Substitutions in a nanobody against a tRNA methyltransferase domain

The target was the SAM-dependent MTase TRM10-type domain of tRNA (guanine(9)-N1)-methyltransferase from Eremothecium gossypii.

Target sequence: TPRVNVNQKDSGIKVIIDCAFDELMNEKEIVSLSTQITRAYSANKRENHFADVKVTSFNKRLKERFDCGLKGANYDAWKHFEFTDESALPTTNAVYLTADTDETLETLEPGTTYIVGGIVDKNRHKALCYNKAKELGIPTRRLPIGEYIKLCGRKVLTTTHVIQIMLRYFDNHDWKEAFESVLPARKLAE

Starting nanobody, numbered sequentially along the chain: EVQLVESGGGVVQPGGSLRLSCAASGSSLRLFPSAWYRQAPGKQRELVALIIGDKIIDSADSVKGRFTISRVNAKDTVYLQMNSLRPEDTALYYCYMMFISTISDDHYWGQGTLVTVSS

Here is the predicted structure of the unmutated complex.
Amino acid sequence: TPRVNVNQKDSGIKVIIDCAFDELMNEKEIVSLSTQITRAYSANKRENHFADVKVTSFNKRLKERFDCGLKGANYDAWKHFEFTDESALPTTNAVYLTADTDETLETLEPGTTYIVGGIVDKNRHKALCYNKAKELGIPTRRLPIGEYIKLCGRKVLTTTHVIQIMLRYFDNHDWKEAFESVLPARKLAE
Amino acid sequence: EVQLVESGGGVVQPGGSLRLSCAASGSSLRLFPSAWYRQAPGKQRELVALIIGDKIIDSADSVKGRFTISRVNAKDTVYLQMNSLRPEDTALYYCYMMFISTISDDHYWGQGTLVTVSS
């Protein structure tokens, strides 16, 4: 049973994991996404701050994975972490996070919803989430990772890393510390 | 409500060419990604190529340089130009389209059109 931090503070942000891309993933990638979501929940209950997280478009192989393959997870009972088969995304007070935009995110603002693409594809579908946000009129921003650290290897972050970094930001509002404390050593090597 | 109309499949000699088309009608939502997939007998369905607008986003390594996906925006029509066909390209080819709005993602698959490459 994952540990729970009983002293958490509310970050005041909402996070949507947009899982509308089920058809664009193979079975291994679906399993990987389910693992990343589970680990994001573990972070959301262990970190000093929590967000209100919602997994949307939860209705195909990802849902089947949670219902059948991970039935001990009891995801219906997850605190501050909701699942819905609805695909609605907010267009006001919302930002779609993607590496494929030039505009960086400077701060996380309470009252704002941050949307993260729920896809595991090793960036094979270049700019997929960026293009979805543009079609829907949702502003895009990227995490300011290059402004504070030099990445090695592929510059793609997992869904887990993105969420954990955002939660760590609230500890002291320090992006550099958030990135360095979450990212694996291989991404931080010179 | 939305209908995908596929055409262009058939039997062709190795080295030949075919052009598949898939046209959508009946949607008031915006077409977002369009793709062609294929499934050979006894195999899992695999992505062949994916396009958003007029930009090719992904293509299977096995078809690069030989197959080209394209789209006519005004008609919600997607094409797959298949050149230098090989026996291993024999498969049932499916059109996939996703239509989006701020409140819905609607996903559609075509019925499949058979491509057979044989001598």

All structures and binding outcomes described here were computed rather than measured.

The first mutant, Tyr96Glu in CDR3, was computed to bind much more weakly than the starting design, which remained the baseline. Tyr96 had rested against the target's Glu23, whereas the mutant could not be placed reliably. Replacing an aromatic ring with a carboxylate beside another carboxylate probably traded packing for repulsion.

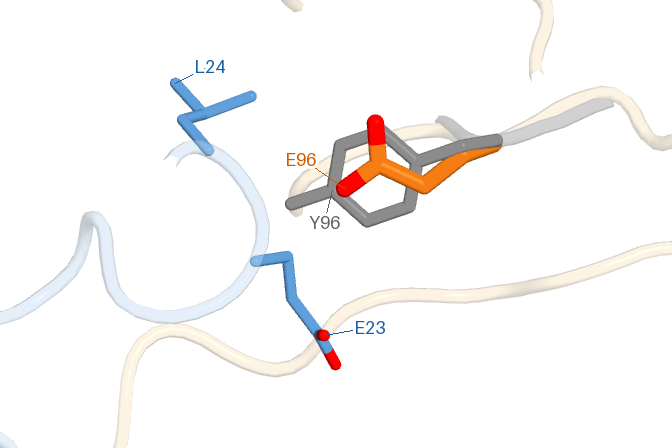
Tyr96Glu overlaid on the earlier pose near target Glu23 and Leu24, with the old side chain gray, the new one orange and target residues blue. Throughout, dashed lines are the polar contacts of just the one model drawn; only those that persist from model to model count as bonds in the text.

For Met98Tyr + Asp105Leu, both in CDR3, the bottom line was far poorer predicted binding, and the baseline stood. Met98 had touched the target's Phe21. Asp105, although near the like-charged target Asp18, had formed a salt bridge with Lys132 and a backbone hydrogen bond to Ser87. The mutant had no trustworthy binding mode. Leucine cannot form a salt bridge and tyrosine may have crowded the interface, but their effects were not separated.

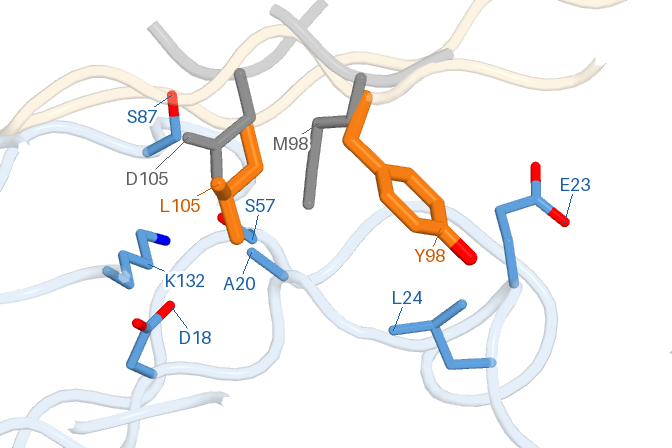
Met98Tyr + Asp105Leu overlaid on the earlier pose, with target residues including Asp18, Ser87 and Lys132.

In silico, Arg30Lys + Asp58Asn, in CDR1 and CDR2, raised affinity and became the baseline. Lys30 only grazed the target's Glu135, where arginine had made a salt bridge. Asn58 stayed against target Arg124 and His125, exchanging a salt bridge with the former for a hydrogen bond to the latter. The binder's His107 also gained a hydrogen bond to target Glu23, while its Leu50 left His125. A neutral amide, able to donate and accept hydrogen bonds, may suit this loop, though neither substitution was tested alone.

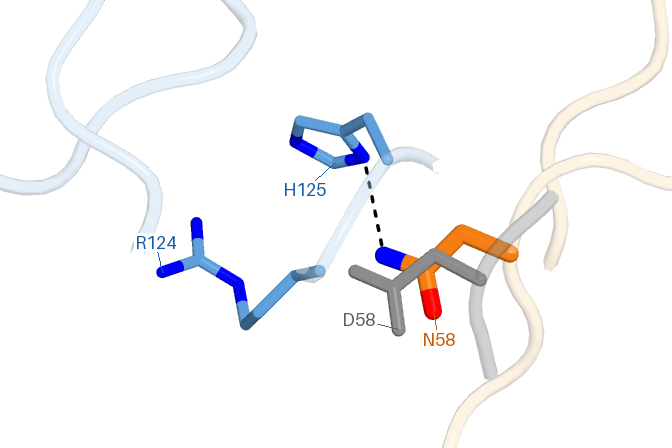
Asp58Asn beside target Arg124 and His125.

Tighter binding was computed for Thr102Pro + Ile103Ala in CDR3, and both were carried forward. Pro102 kept threonine's backbone-to-backbone hydrogen bond with target Leu89 and its contact with Thr91, and also reached Leu136. Its ring may have stiffened the loop while offering that leucine a nonpolar surface. Ala103, like isoleucine, only brushed target Ser87 and Ala88.

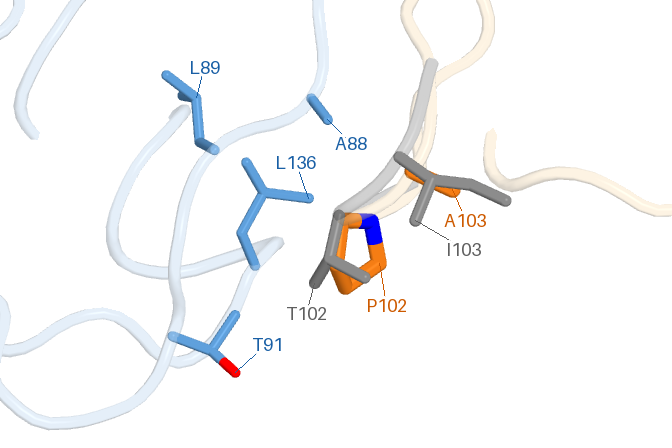
Thr102Pro + Ile103Ala with target Ala88, Leu89, Thr91 and Leu136.

The verdict on Gly53Arg + Asp54Ser in CDR2 was much poorer predicted binding, so neither was kept. Neither original residue had a lasting target contact, nor did Ser54. Arg53 formed a salt bridge with target Glu135 and the binder's Leu50 regained His125, but Asn58 lost its hold on His125 and His107 its hydrogen bond to Glu23. The new charge pair apparently came at the expense of the surrounding fit.

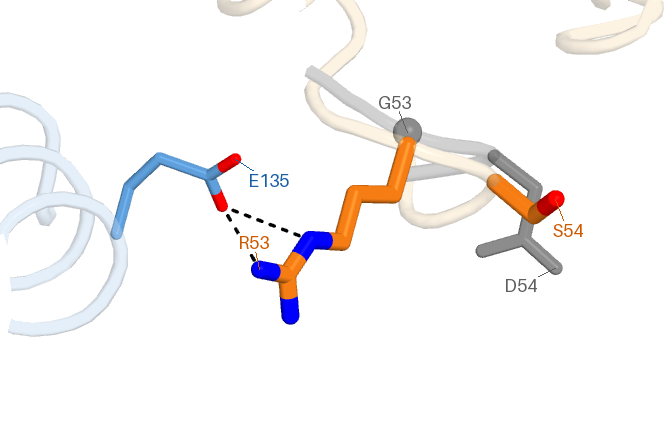
Gly53Arg + Asp54Ser with target Glu135.

Gly53Arg alone also lowered affinity sharply in silico and was discarded. The salt bridge to target Glu135 appeared again, while the binder's Ile57, Asp105 and His107 lost interactions with Lys126, Ser87 and Glu23, respectively. Arginine was thus sufficient for a large penalty, perhaps because this loop needed glycine's small size or backbone freedom.

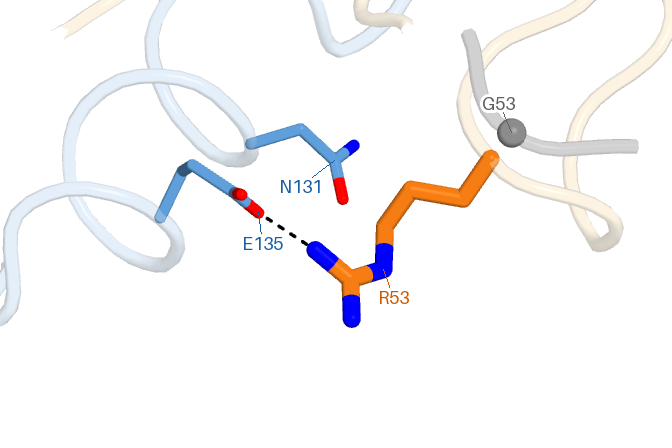
Gly53Arg with target Asn131 and Glu135.

Ala103Ile, which restored the original CDR3 residue, was computed to weaken binding, so alanine stayed. Both side chains merely skimmed target Ser87 and Ala88. Elsewhere, the binder's Ile52 gained contact with Leu128, and Ile57 lost His125 and Lys126. The local contacts did not explain the result, but the reversal suggested that alanine had contributed to the earlier gain.

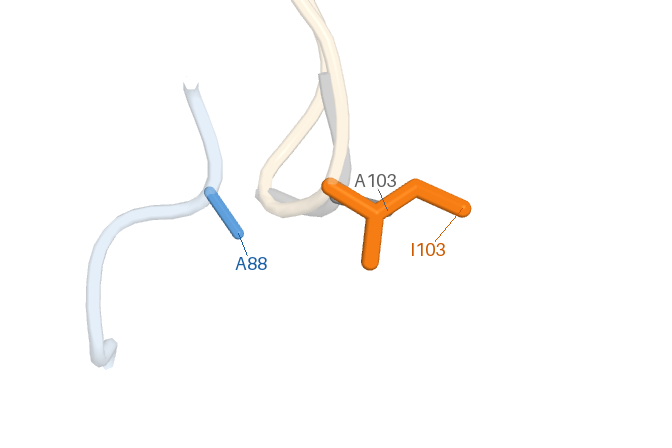
Ala103Ile beside target Ala88.

For Ile52Leu + Ser104Ala, in CDR2 and CDR3, the prediction was poorer binding, and the baseline held. Leu52 lay against target Asn131 as isoleucine had, and position 104 remained only marginally in contact with Ser87. The binder's Ile57 lost Lys126, but such small differences offered no clear explanation.

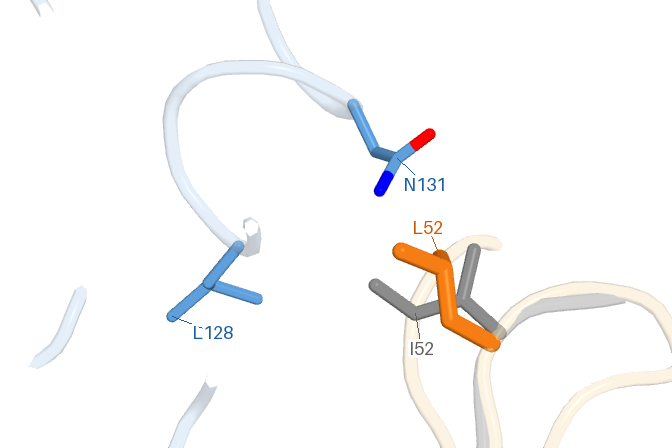
Ile52Leu with target Leu128 and Asn131.

In silico, Ser28Thr in CDR1 left affinity about the same and was not adopted. Neither residue engaged the target consistently, so the extra methyl group presumably had little to act on. The binder's His107 gained a hydrogen bond to target Lys60 without evident benefit.

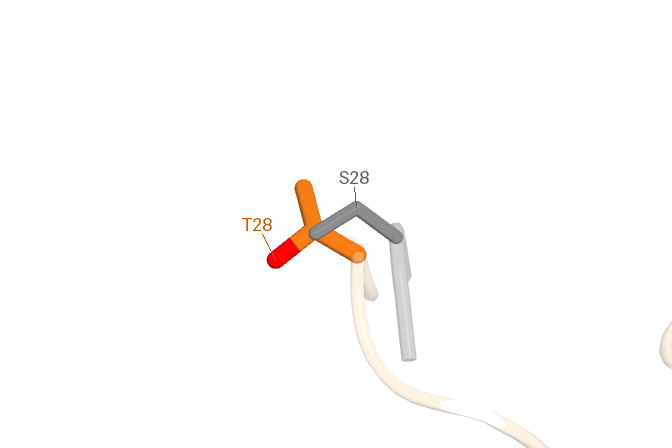
Ser28Thr, with no target residue close enough to be drawn.

Far weaker binding was computed for Phe32Tyr + His107Phe, in CDR1 and CDR3, and the pair was dropped. Phe32 had nestled against Leu128, Asn131 and Lys132 on a target helix, while His107 had touched and hydrogen-bonded to Glu23. The mutant's placement was uncertain. The tyrosine hydroxyl may have fitted poorly, and Phe107 lacked histidine's hydrogen-bonding nitrogens; either could have been responsible.

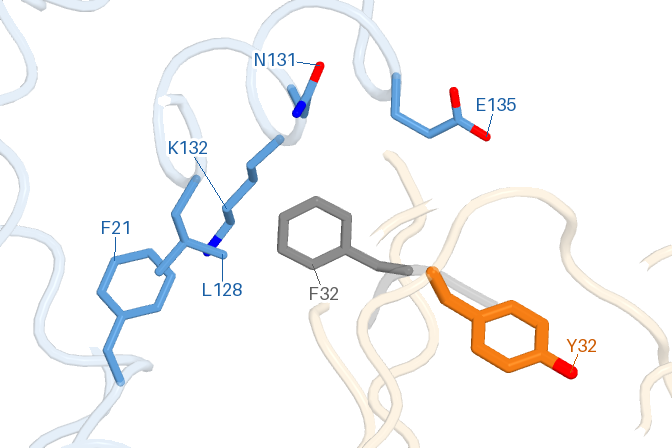
Phe32Tyr with target Phe21, Leu128, Asn131, Lys132 and Glu135.

The bottom line on Ser104Ala alone was essentially unaffected predicted binding, and serine was retained. This CDR3 position still only grazed target Ser87, while the binder's Ile100 picked up Lys132. The hydroxyl seemed dispensable, which pointed to Ile52Leu as the likelier liability in the earlier pair, possibly through its different branching.

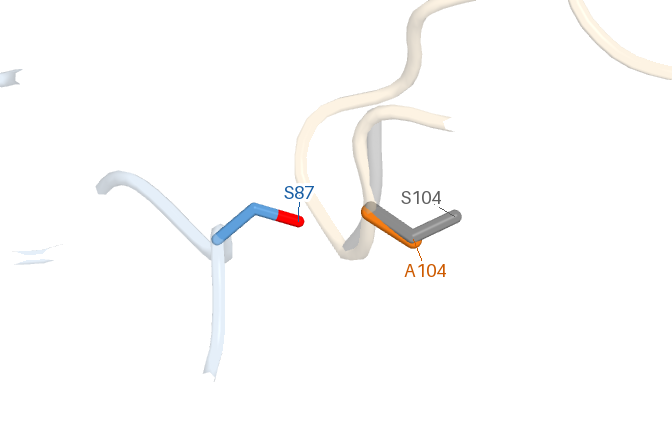
Ser104Ala beside target Ser87.

In silico, Phe32Val in CDR1 lowered affinity greatly and was rejected. Valine kept none of the ring's contacts with target Leu128, Asn131 and Lys132. The interface rearranged: the binder's Pro33, Leu47 and Leu50 found new partners, while framework Tyr37 lost its hydrogen bond to the Glu23 backbone, Ile57 left His125 and Asn58 left Arg124. Hydrophobicity alone was apparently insufficient without phenylalanine's reach and broad face.

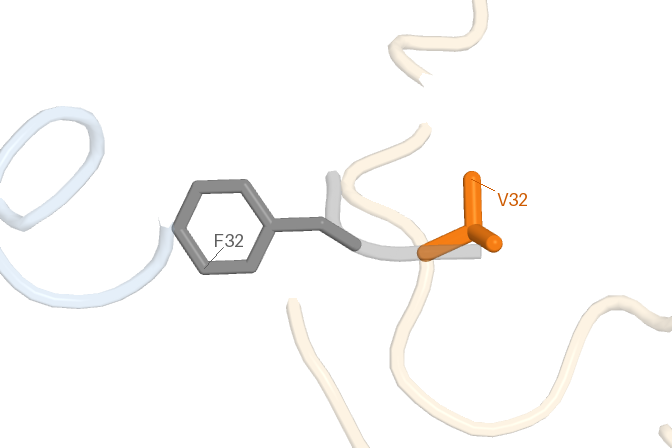
Phe32Val, with the old binder overlaid on the new pose and no target residue close enough to be drawn.

Leu50Val + Asp105Gly, in CDR2 and CDR3, was computed to bind far more weakly, leaving the baseline in place. Leu50 had met target Leu24, and Asp105 had engaged Ser87 and Lys132. No dependable pose emerged. Valine may have been too short, and glycine removed the salt bridge's acidic partner. Both mutants lacking Asp105 had fared badly, although each carried another substitution.

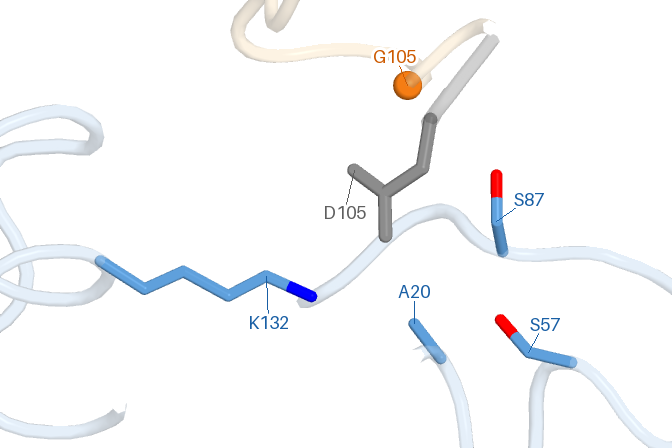
Asp105Gly with target Ala20, Ser57, Ser87 and Lys132.

The verdict on Pro102Phe in CDR3 was poorer predicted binding, so proline stayed. Phenylalanine preserved the backbone hydrogen bond to target Leu89 and the contacts with Thr91 and Leu136, and extended to Pro90 and Ile138. The binder's Ile52 gained Leu128, while Ile57 lost His125 and Lys126. Proline's compact, constrained shape may have mattered more than additional contact surface.

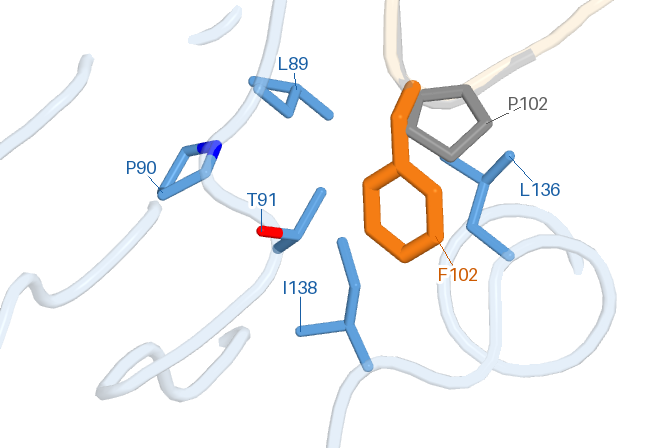
Pro102Phe with target Leu89, Pro90, Thr91, Leu136 and Ile138.

In silico, Ile57His + Tyr96His, in CDR2 and CDR3, reduced affinity markedly and was set aside. Ile57 had leaned on target His125 and Lys126, and Tyr96 on Glu23, but the mutant yielded no credible complex. Blame could not be apportioned. Still, this second replacement of Tyr96 was consistent with a need for its larger ring, since charge repulsion would not explain a poor result with histidine.

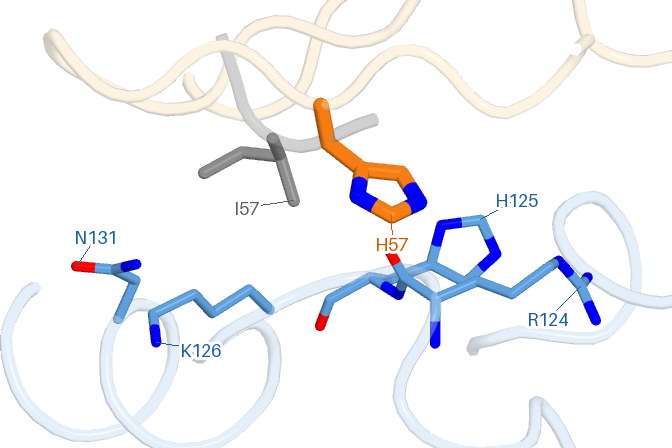
Ile57His overlaid on the earlier pose with target Arg124, His125, Lys126 and Asn131.

Tighter binding was computed for Pro33Leu in CDR1, which became the baseline. Proline had made no persistent contact, whereas leucine reached target Leu24, plausibly extending the hydrophobic patch formed there by the binder's Leu50. Ile52 gained Leu128, while Asn58 lost its packing against Arg124 and Ile57 lost His125 and Lys126. Those Ile57 contacts had also vanished in weaker mutants, making them a poor guide to the outcome.

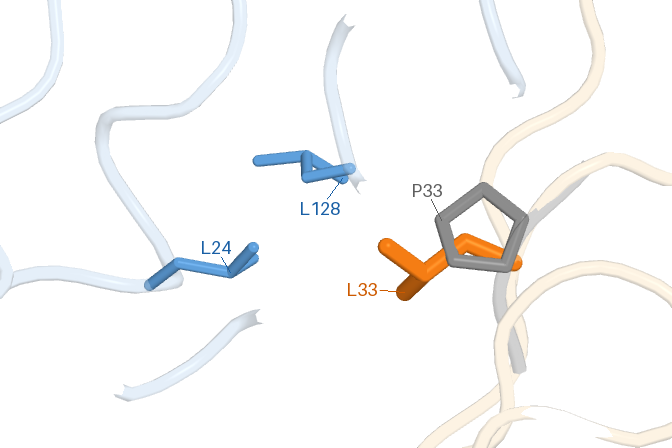
Pro33Leu with target Leu24 and Leu128.

For Asn58Ser in CDR2, the bottom line was little change in predicted binding, and asparagine was kept. Serine preserved the hydrogen bond to target His125 but not the one to the Arg124 backbone. The binder's Ile57 regained His125, and His107 settled against Glu23. Either small, neutral polar residue appeared adequate here.

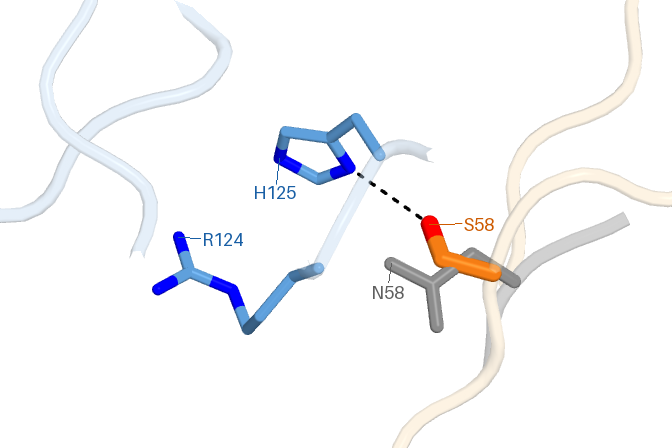
Asn58Ser beside target Arg124 and His125.

The best design overall carried Arg30Lys + Pro33Leu + Asp58Asn + Thr102Pro + Ile103Ala. It was predicted to bind far better than the starting nanobody, with a confidently modelled interface in which Lys30 did form a salt bridge with target Glu135.

Final sequence: EVQLVESGGGVVQPGGSLRLSCAASGSSLKLFLSAWYRQAPGKQRELVALIIGDKIINSADSVKGRFTISRVNAKDTVYLQMNSLRPEDTALYYCYMMFISPASDDHYWGQGTLVTVSS

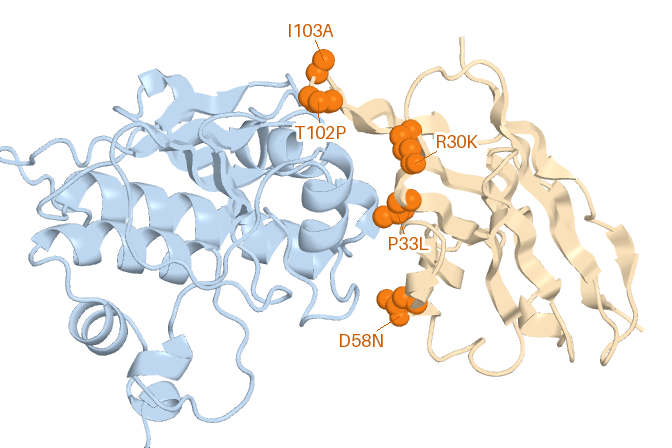
The final complex, with the target pale blue, the binder pale orange and side chains that differ from the start shown as orange spheres.

Against this target, the predictions favored well-fitted nonpolar side chains on two helical patches. The binder's Phe32, Ile52 and Ile100 covered the target surface running from Leu128 to Leu136, with the strongest evidence for phenylalanine at 32. On the other patch, the binder's Leu33 and Leu50 met target Leu24, while Tyr96, Trp109 and Tyr37 engaged Glu23. Beside target Leu89, the preferred CDR3 had proline at 102 and a small alanine at 103.

The favored polar contacts came from a neutral hydrogen-bonding residue at binder position 58 for target His125 and, less certainly, Asp105 for Lys132, Lys30 for Glu135 and His107 for Lys60 or Glu23. Binder positions 28 and 104 tolerated conservative changes. The predictions argued against acid at 96, valine at 32, arginine in place of Gly53, and extra bulk at 102 or 103, even when a substitution added a salt bridge or more contact surface.